# Antibody Fv replacements against a LuxR family transcriptional regulator

The target was a LuxR family transcriptional regulator, with this sequence: MSPRQAECLFWVQQGKSSRDIGTILGVSHRIIERHVFRACAKLGVRTRLQAVLRARSLGLIADPPGRNGTGRVS

The starting Fv, numbered sequentially along each chain, was: VH: QVKLQQSGAEFVKAGASVKLSCKTSGYSLTDIFYHWVKQSPGQGLEWIGEIYLDDGETNYNQKFKGKATLTVDKSSSTAYMHLNSLTSEDSAVYYCTSESSNYESWGQGTTVTVSS VL: DIELTQSPLSLPVSLGDQASISCTSSQSLTSVDGRTYLHWYLQKPGQSPKLLIYTATNRESGVPDRFSGSGSGTDFTLKISRVEAADLGIYFCSQDLGGRLTFGGGTKLEIK

This is the structural model for those sequences.
Amino acid sequence: MSPRQAECLFWVQQGKSSRDIGTILGVSHRIIERHVFRACAKLGVRTRLQAVLRARSLGLIADPPGRNGTGRVS
Amino acid sequence: QVKLQQSGAEFVKAGASVKLSCKTSGYSLTDIFYHWVKQSPGQGLEWIGEIYLDDGETNYNQKFKGKATLTVDKSSSTAYMHLNSLTSEDSAVYYCTSESSNYESWGQGTTVTVSS
Amino acid sequence: DIELTQSPLSLPVSLGDQASISCTSSQSLTSVDGRTYLHWYLQKPGQSPKLLIYTATNRESGVPDRFSGSGSGTDFTLKISRVEAADLGIYFCSQDLGGRLTFGGGTKLEIK
Repeated sequence: MSPRQAECLFWVQQGKSSRDIGTILGVSHRIIERHVFRACAKLGVRTRLQAVLRARSLGLIADPPGRNGTGRVS
Repeated sequence: QVKLQQSGAEFVKAGASVKLSCKTSGYSLTDIFYHWVKQSPGQGLEWIGEIYLDDGETNYNQKFKGKATLTVDKSSSTAYMHLNSLTSEDSAVYYCTSESSNYESWGQGTTVTVSS
Repeated sequence: DIELTQSPLSLPVSLGDQASISCTSSQSLTSVDGRTYLHWYLQKPGQSPKLLIYTATNRESGVPDRFSGSGSGTDFTLKISRVEAADLGIYFCSQDLGGRLTFGGGTKLEIK
């Protein structure tokens, strides 16, 4: 998984839309959607949520910040 | 403004190979997807595949796997498409397009004519 | 693959007429984020395709307001309220849902 794909999934797990991520990263939302699609394909899943869950279980993306201050899943 | 300059027309014999190029000018970004599109006689458009400039990662239309190979040269912001084992069915205009930030650009097209 | 079917294949008009072009998708083009990934292009003779409408209804910068896109799900329409000579050419719908591009077969807008 590329660094850009991981970066997109990091923001997806925080509930950011492709348009939001595009604003954060300074690229179009169409580019973000292509990165998410390619990440899904690489991880062997069909949805962006599944991609986030698979990437976290494999240690490819960090836990979201600010949750209980410890990174615990609630 | 992002502009795409494609290589010149190709006139080749069946069985040969060609390598088409698509150079980005005006601005050098690495967060660019290049797409290649075939326009057949009778004006149908077929997507061949895409390639990400930064890491060279590709995604192909299954129909074109084995026929087309996409590569990039990041230092010159140039995309390439290699077409192998040419037949008359490969005679077409081939477009490159790019998408970066909020811009979409199309090259002028490259005509490939395959003679038997 | 998602198939796009355009109709008509040829649309003869007089200048000043209204024109309407249909595009039908084999699958819904609306993503879970609510966006519709259907786009319209015009290819004038001897030119590359140029984007007119993105996401079904949004005009690209510099496209006159006599062009309008409508539809959702699987059925889409491009309308031209007053055809000008500059509008003649071949119109394509396209989709890029999931990062794979497909195109309609094209509609040639031409003078009667």

Every structure and every verdict on binding here came from computation rather than experiment.

## Heavy S100->A and light R35->D

The first mutant, heavy S100->A with light R35->D, was predicted to boost binding and became the running best. In CDR-L1, light R35 had lain against target R19 and H29, putting two positive charges side by side. The aspartate turned that encounter into a salt bridge with R19, and nearby light D33 gained contact with target S17 and hydrogen bonds to S18, although light Y37 lost its hydrogen bond to target E33. Heavy A100 in CDR-H3 only grazed target I31. The charge reversal seemed the likelier cause, but neither replacement was tested alone.

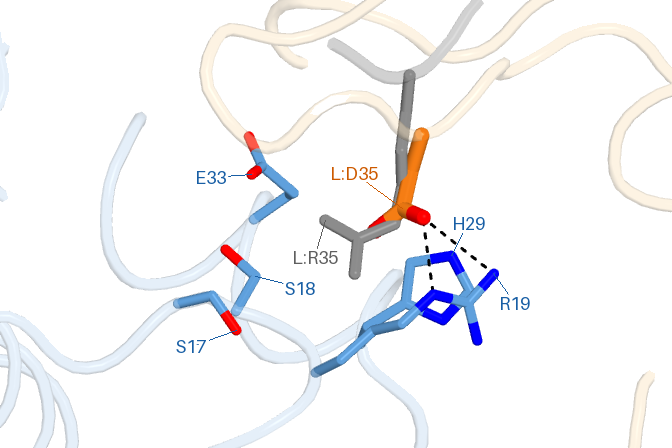
Light R35->D with target S17, S18, R19, H29 and E33, showing the old side chain in gray, the new in orange and the target's residues in blue. Throughout, dashed lines are the polar contacts of just the one model drawn; some don't hold up in repeat predictions, and the text doesn't count them.

## Light G98->Y

Light G98->Y ranked about the same as the running best and was not kept. The CDR-L3 glycine had only brushed target F37, whereas the tyrosine rested against it. There was evidently room for a ring, but the added contact brought no computed benefit.

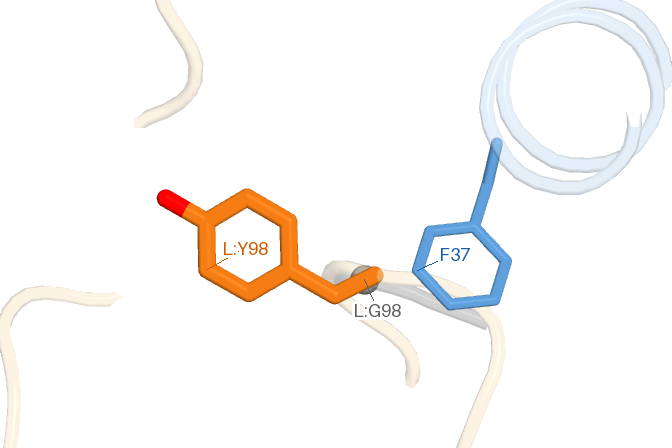
Light G98->Y beside target F37.

## Light T55->G and light D96->R

Together, light T55->G and D96->R were expected to hurt, and both were dropped. In CDR-L3, light D96 had formed a salt bridge with target R30. The arginine instead brought a positive charge up against target R34, which a backbone hydrogen bond probably could not offset. The CDR-L2 glycine also gave up a faint contact with target H29, and light D33 lost its hold on target S17 and S18.

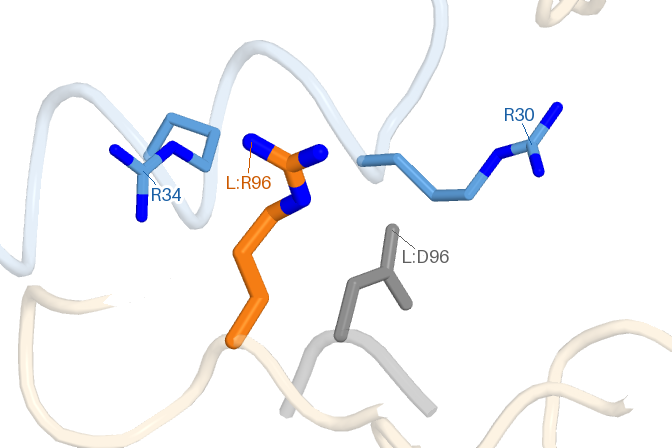
Light D96->R with target R30 and R34.

## Heavy D31->Q

Heavy D31->Q made a poorer predicted binder. This CDR-H1 aspartate had made a salt bridge with target R4, hydrogen-bonded to target H35 and leaned on target V27. The mutant could not be placed reliably, so its contacts were unknown, but a longer, neutral amide could not have supplied the same charge pairing.

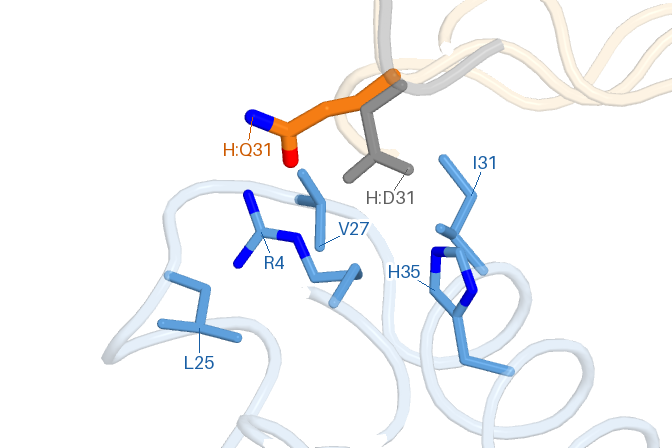
Heavy D31->Q among target R4, L25, V27, I31 and H35.

## Light D33->N

Light D33->N was computed to be unfavorable. Despite sitting near the like charge of target E33, this CDR-L1 aspartate had touched target S17, hydrogen-bonded to S18 and paired with R48. Asparagine, almost the same shape but uncharged, kept no lasting contact, and light Y37 slipped off target H29 and R30. Gains in the heavy chain did not compensate, which suggested that the charge helped seat the loop.

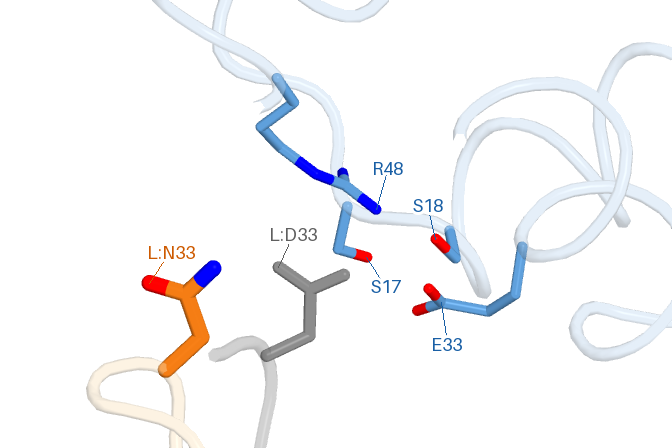
Light D33->N with target S17, S18, E33 and R48.

## Light D33->N and light D35->N

Combining light D33->N with D35->N ranked far worse than the running best. The pair removed the charges that had engaged target R48 and R19, and no dependable binding arrangement emerged. Since D33->N alone had cost less, the acid at light 35 appeared to matter too, at least once its neighbor was neutral.

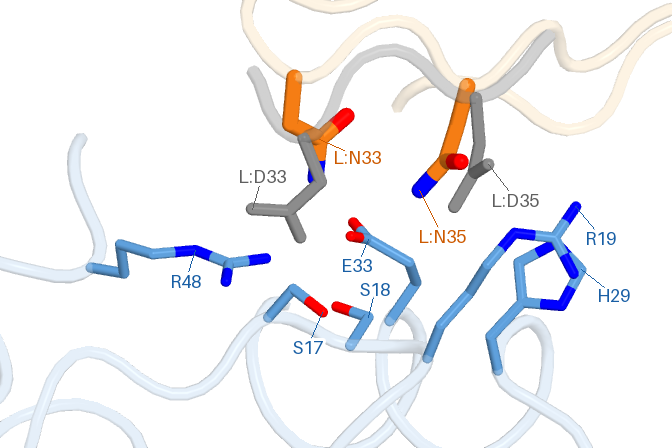
Light D33->N and D35->N laid onto the earlier design's pose, with target S17, S18, R19, H29, E33 and R48.

## Heavy S101->G

Heavy S101->G was expected to help and was carried forward. The glycine gave up one of the serine's hydrogen bonds to target S28 but preserved the one between the two backbones, while heavy N102 gained its own to the S28 backbone. Removing the side chain may have let CDR-H3 settle more comfortably along this target loop.

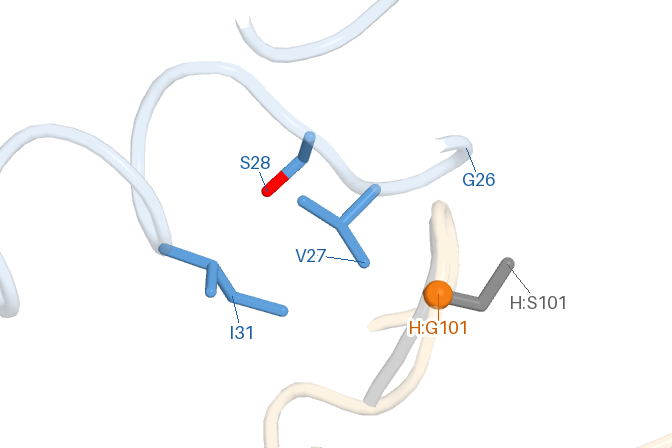
Heavy S101->G beside target G26, V27, S28 and I31.

## Heavy N102->H and light D35->Y

The mutant carrying heavy N102->H and light D35->Y was predicted to diminish binding and was set aside. The histidine lay against target G26 and V27 in place of the hydrogen bond to the S28 backbone. The tyrosine still touched target R19, but offered a hydrogen bond where there had been a salt bridge. Either exchange could have been responsible.

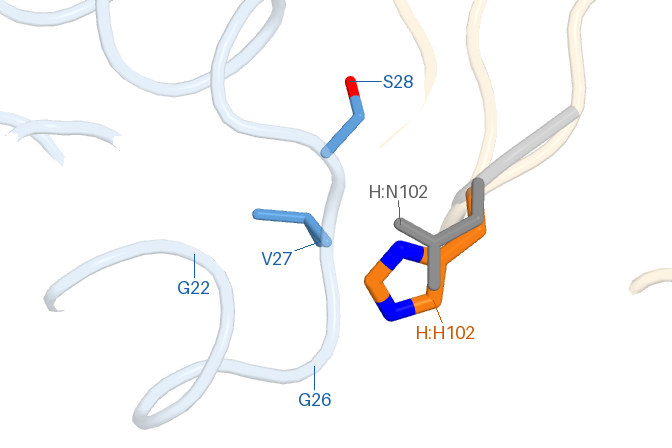
Heavy N102->H with target G22, G26, V27 and S28.

## Heavy G101->N and light D35->E

Heavy G101->N with light D35->E gave a much poorer predicted binder. The asparagine lost the backbone hydrogen bond to target S28 and only skimmed G26 and V27. The glutamate retained the salt bridge to target R19, though it no longer nestled against that side chain. The lost backbone pairing looked the more serious change, but the two effects were not separated.

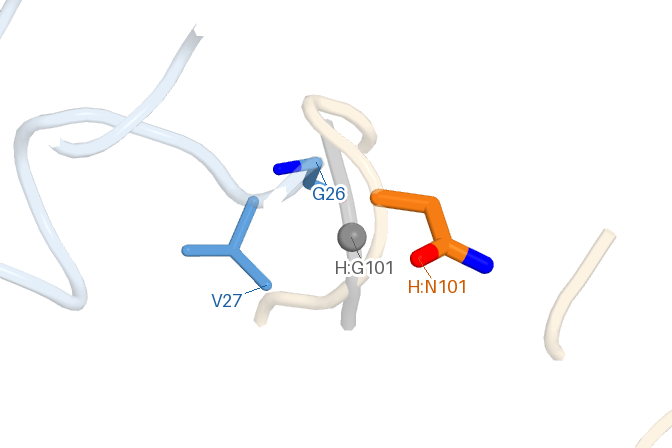
Heavy G101->N near target G26 and V27.

## Light V32->H

Light V32->H ranked worse, so the valine stayed. Both side chains rested against target R48 from CDR-L1, and the contacts did not explain the difference.

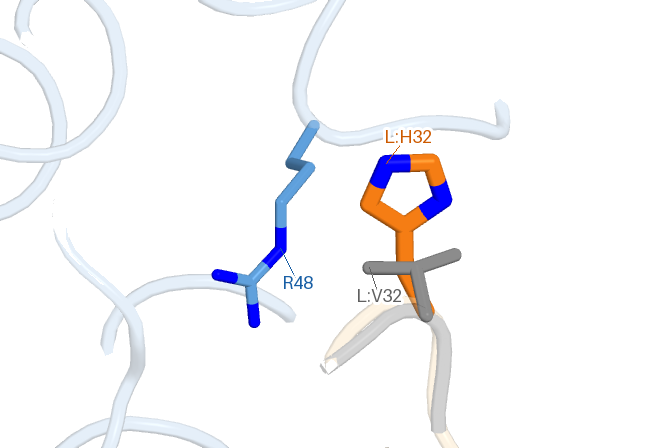
Light V32->H beside target R48.

## Light G99->D

Light G99->D was computed to be strongly unfavorable. The aspartate pressed against target F37, which the CDR-L3 glycine had scarcely reached. A carboxylate beside an aromatic ring, with no positive partner, may have paid a price for shedding water, or the loop may have needed glycine's backbone freedom.

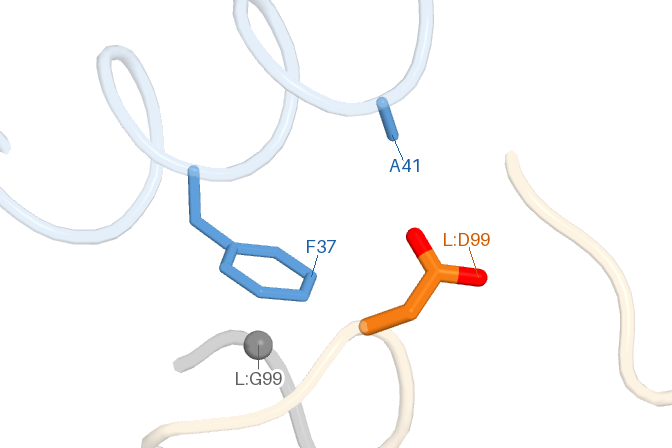
Light G99->D with target F37 and A41.

## Heavy G101->F and light G98->L

Heavy G101->F and light G98->L were together expected to hurt considerably. The phenylalanine covered target G26 and V27, and the leucine met target F37. However, heavy positions 101 and 102 both lost their hydrogen bonds to the target S28 backbone, and light Y37 came away from target H29 and R30. Because light 98 had already tolerated tyrosine, bulk at heavy 101 was the more plausible cause.

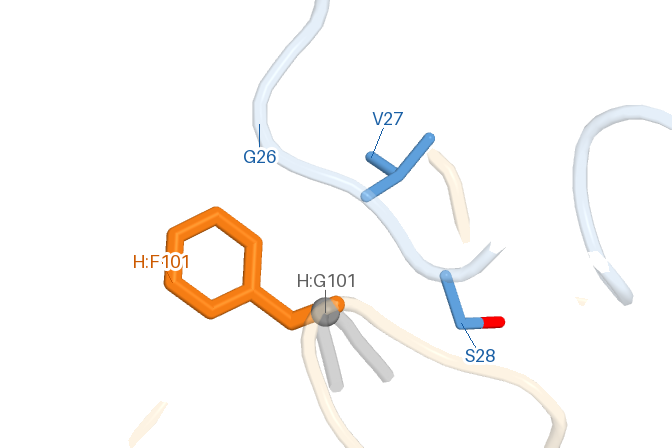
Heavy G101->F with target G26, V27 and S28.

## Light L97->Q

Light L97->Q ranked far worse. Neither residue made a persistent target contact from this CDR-L3 position, and the loss of light V32's contact with target R48 hardly explained so large a drop. The leucine may have supported the light-chain loops from within.

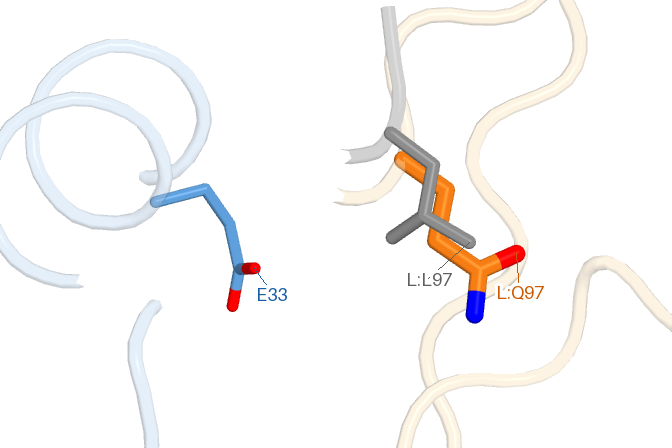
Light L97->Q shown with target E33.

## Heavy F33->W

Heavy F33->W was predicted to diminish binding sharply. The CDR-H1 phenylalanine had fitted among target I31, R34, H35 and R38, along one face of a helix. With tryptophan, the complex could not be modelled with confidence. The site was probably too snug for the larger ring system.

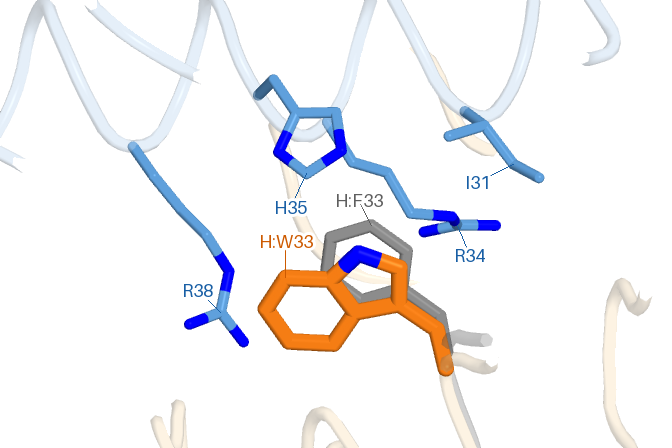
Heavy F33->W laid onto the earlier design's pose, with target I31, R34, H35 and R38.

## Heavy E99->L

Heavy E99->L produced a better predicted binder, which became the running best. The CDR-H3 glutamate had formed salt bridges with target R30 and R34 and touched I31. Leucine surrendered both bridges and lay against R30 and I31, while light H39 gained a hydrogen bond to target R30 and the light G99 backbone gained one to target R34. With other binder acids already serving these arginines, a nonpolar side chain may have better suited the isoleucine and the aliphatic stem of R30.

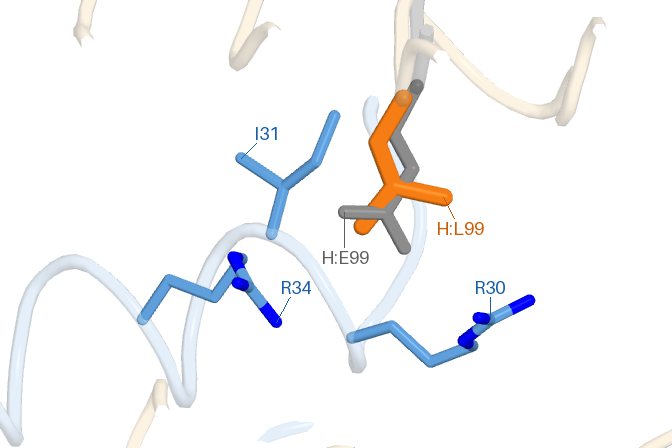
Heavy E99->L among target R30, I31 and R34.

## Light T55->D and light L101->Y

Light T55->D with L101->Y was computed to be favorable, and both joined the running best. In CDR-L2, the threonine's glancing contact with target H29 became a hydrogen bond, and the aspartate added a salt bridge to target R19. In CDR-L3, the leucine had just reached target R34, whereas the tyrosine hydrogen-bonded to target R30. Heavy L99 also gained contact with target R34 as light G99 lost its hydrogen bond there. Both replacements found polar partners, so the credit could not be divided.

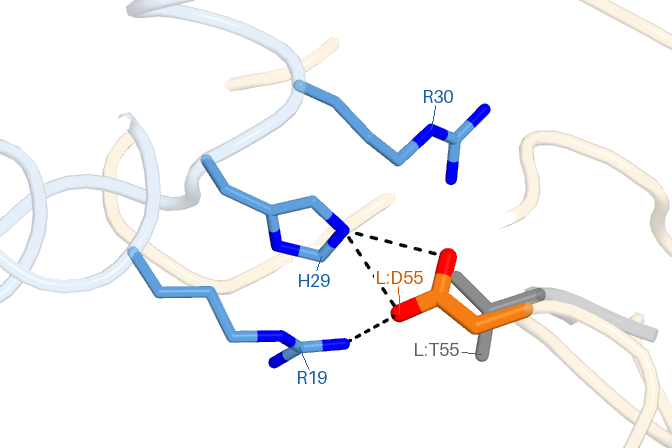
Light T55->D with target R19, H29 and R30.

## Heavy E50->R and light D96->Y

The pairing of heavy E50->R and light D96->Y ranked far worse. Heavy E50 in CDR-H2 had made salt bridges with target R34 and R38, and light D96 with target R30 and R34. The mutant had no trustworthy placement. Stripping both acids from this arginine cluster while adding a positive charge presumably spoiled the electrostatic match.

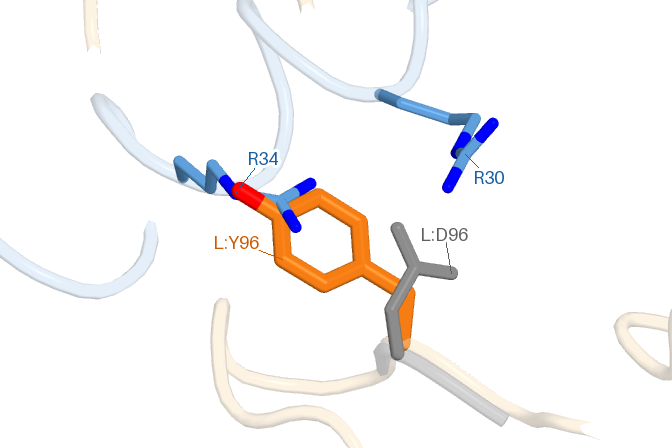
Light D96->Y laid onto the earlier design's pose, with target R30 and R34.

## Light G99->L

Light G99->L was expected to hurt and was not adopted. Where glycine had only grazed target R34, leucine made a backbone hydrogen bond to it and lay against target F37 and R38. Despite further gains elsewhere, heavy D31 lost its hydrogen bond to target H35, and heavy H35 and L99 lost contacts with target R34. As with aspartate, a side chain here may have disturbed the surrounding fit.

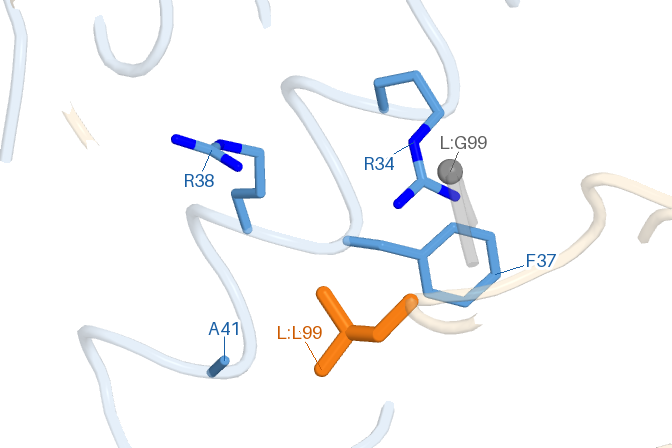
Light G99->L with the old binder laid onto the new pose, showing target R34, F37, R38 and A41.

## The overall best design

The best design carried heavy E99->L, S100->A and S101->G with light R35->D, T55->D and L101->Y. It ranked far better than the start, and its interface was predicted with confidence.

Its sequence was: VH: QVKLQQSGAEFVKAGASVKLSCKTSGYSLTDIFYHWVKQSPGQGLEWIGEIYLDDGETNYNQKFKGKATLTVDKSSSTAYMHLNSLTSEDSAVYYCTSLAGNYESWGQGTTVTVSS VL: DIELTQSPLSLPVSLGDQASISCTSSQSLTSVDGDTYLHWYLQKPGQSPKLLIYDATNRESGVPDRFSGSGSGTDFTLKISRVEAADLGIYFCSQDLGGRYTFGGGTKLEIK

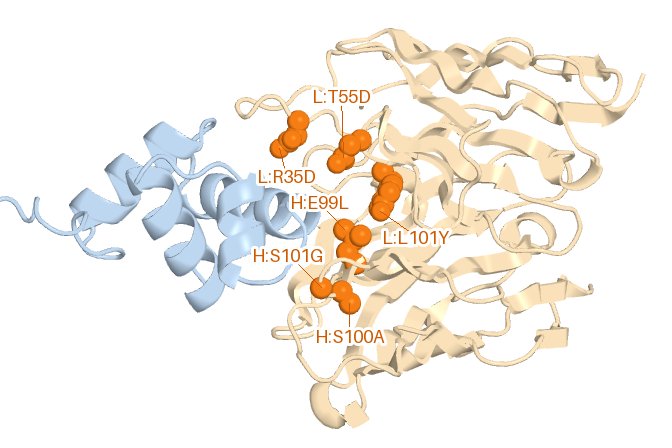
The whole final complex, with the target pale blue, the binder pale orange and side chains that differ from the start as orange spheres.

## What the predictions favored

Above all, the predictions favored acids placed opposite the target's basic residues. Heavy E50, E57 and E104 and light D96 served the helical stretch bearing target R30, R34, R38 and K42. Heavy D31 met target R4, light D33 met target R48, and light D35 and D55 shared target R19. Light H39 and Y101 added hydrogen bonds to target R30.

Among those charges, the preferred nonpolar residues were phenylalanine at heavy 33 and leucine at heavy 99, both against target I31. At the target loop around S28, glycine did best at heavy 101, with it and heavy N102 hydrogen-bonding to the target backbone. Light V32, L97 and G99 were best left alone, although their direct contacts did not fully show why.

The predictions argued against positive charges facing the target's arginines, against neutralizing the CDR-H1 and CDR-L1 aspartates, and against extra bulk at heavy 33, heavy 101 or light 99. None of the mutants that added contact with target F37 ranked better.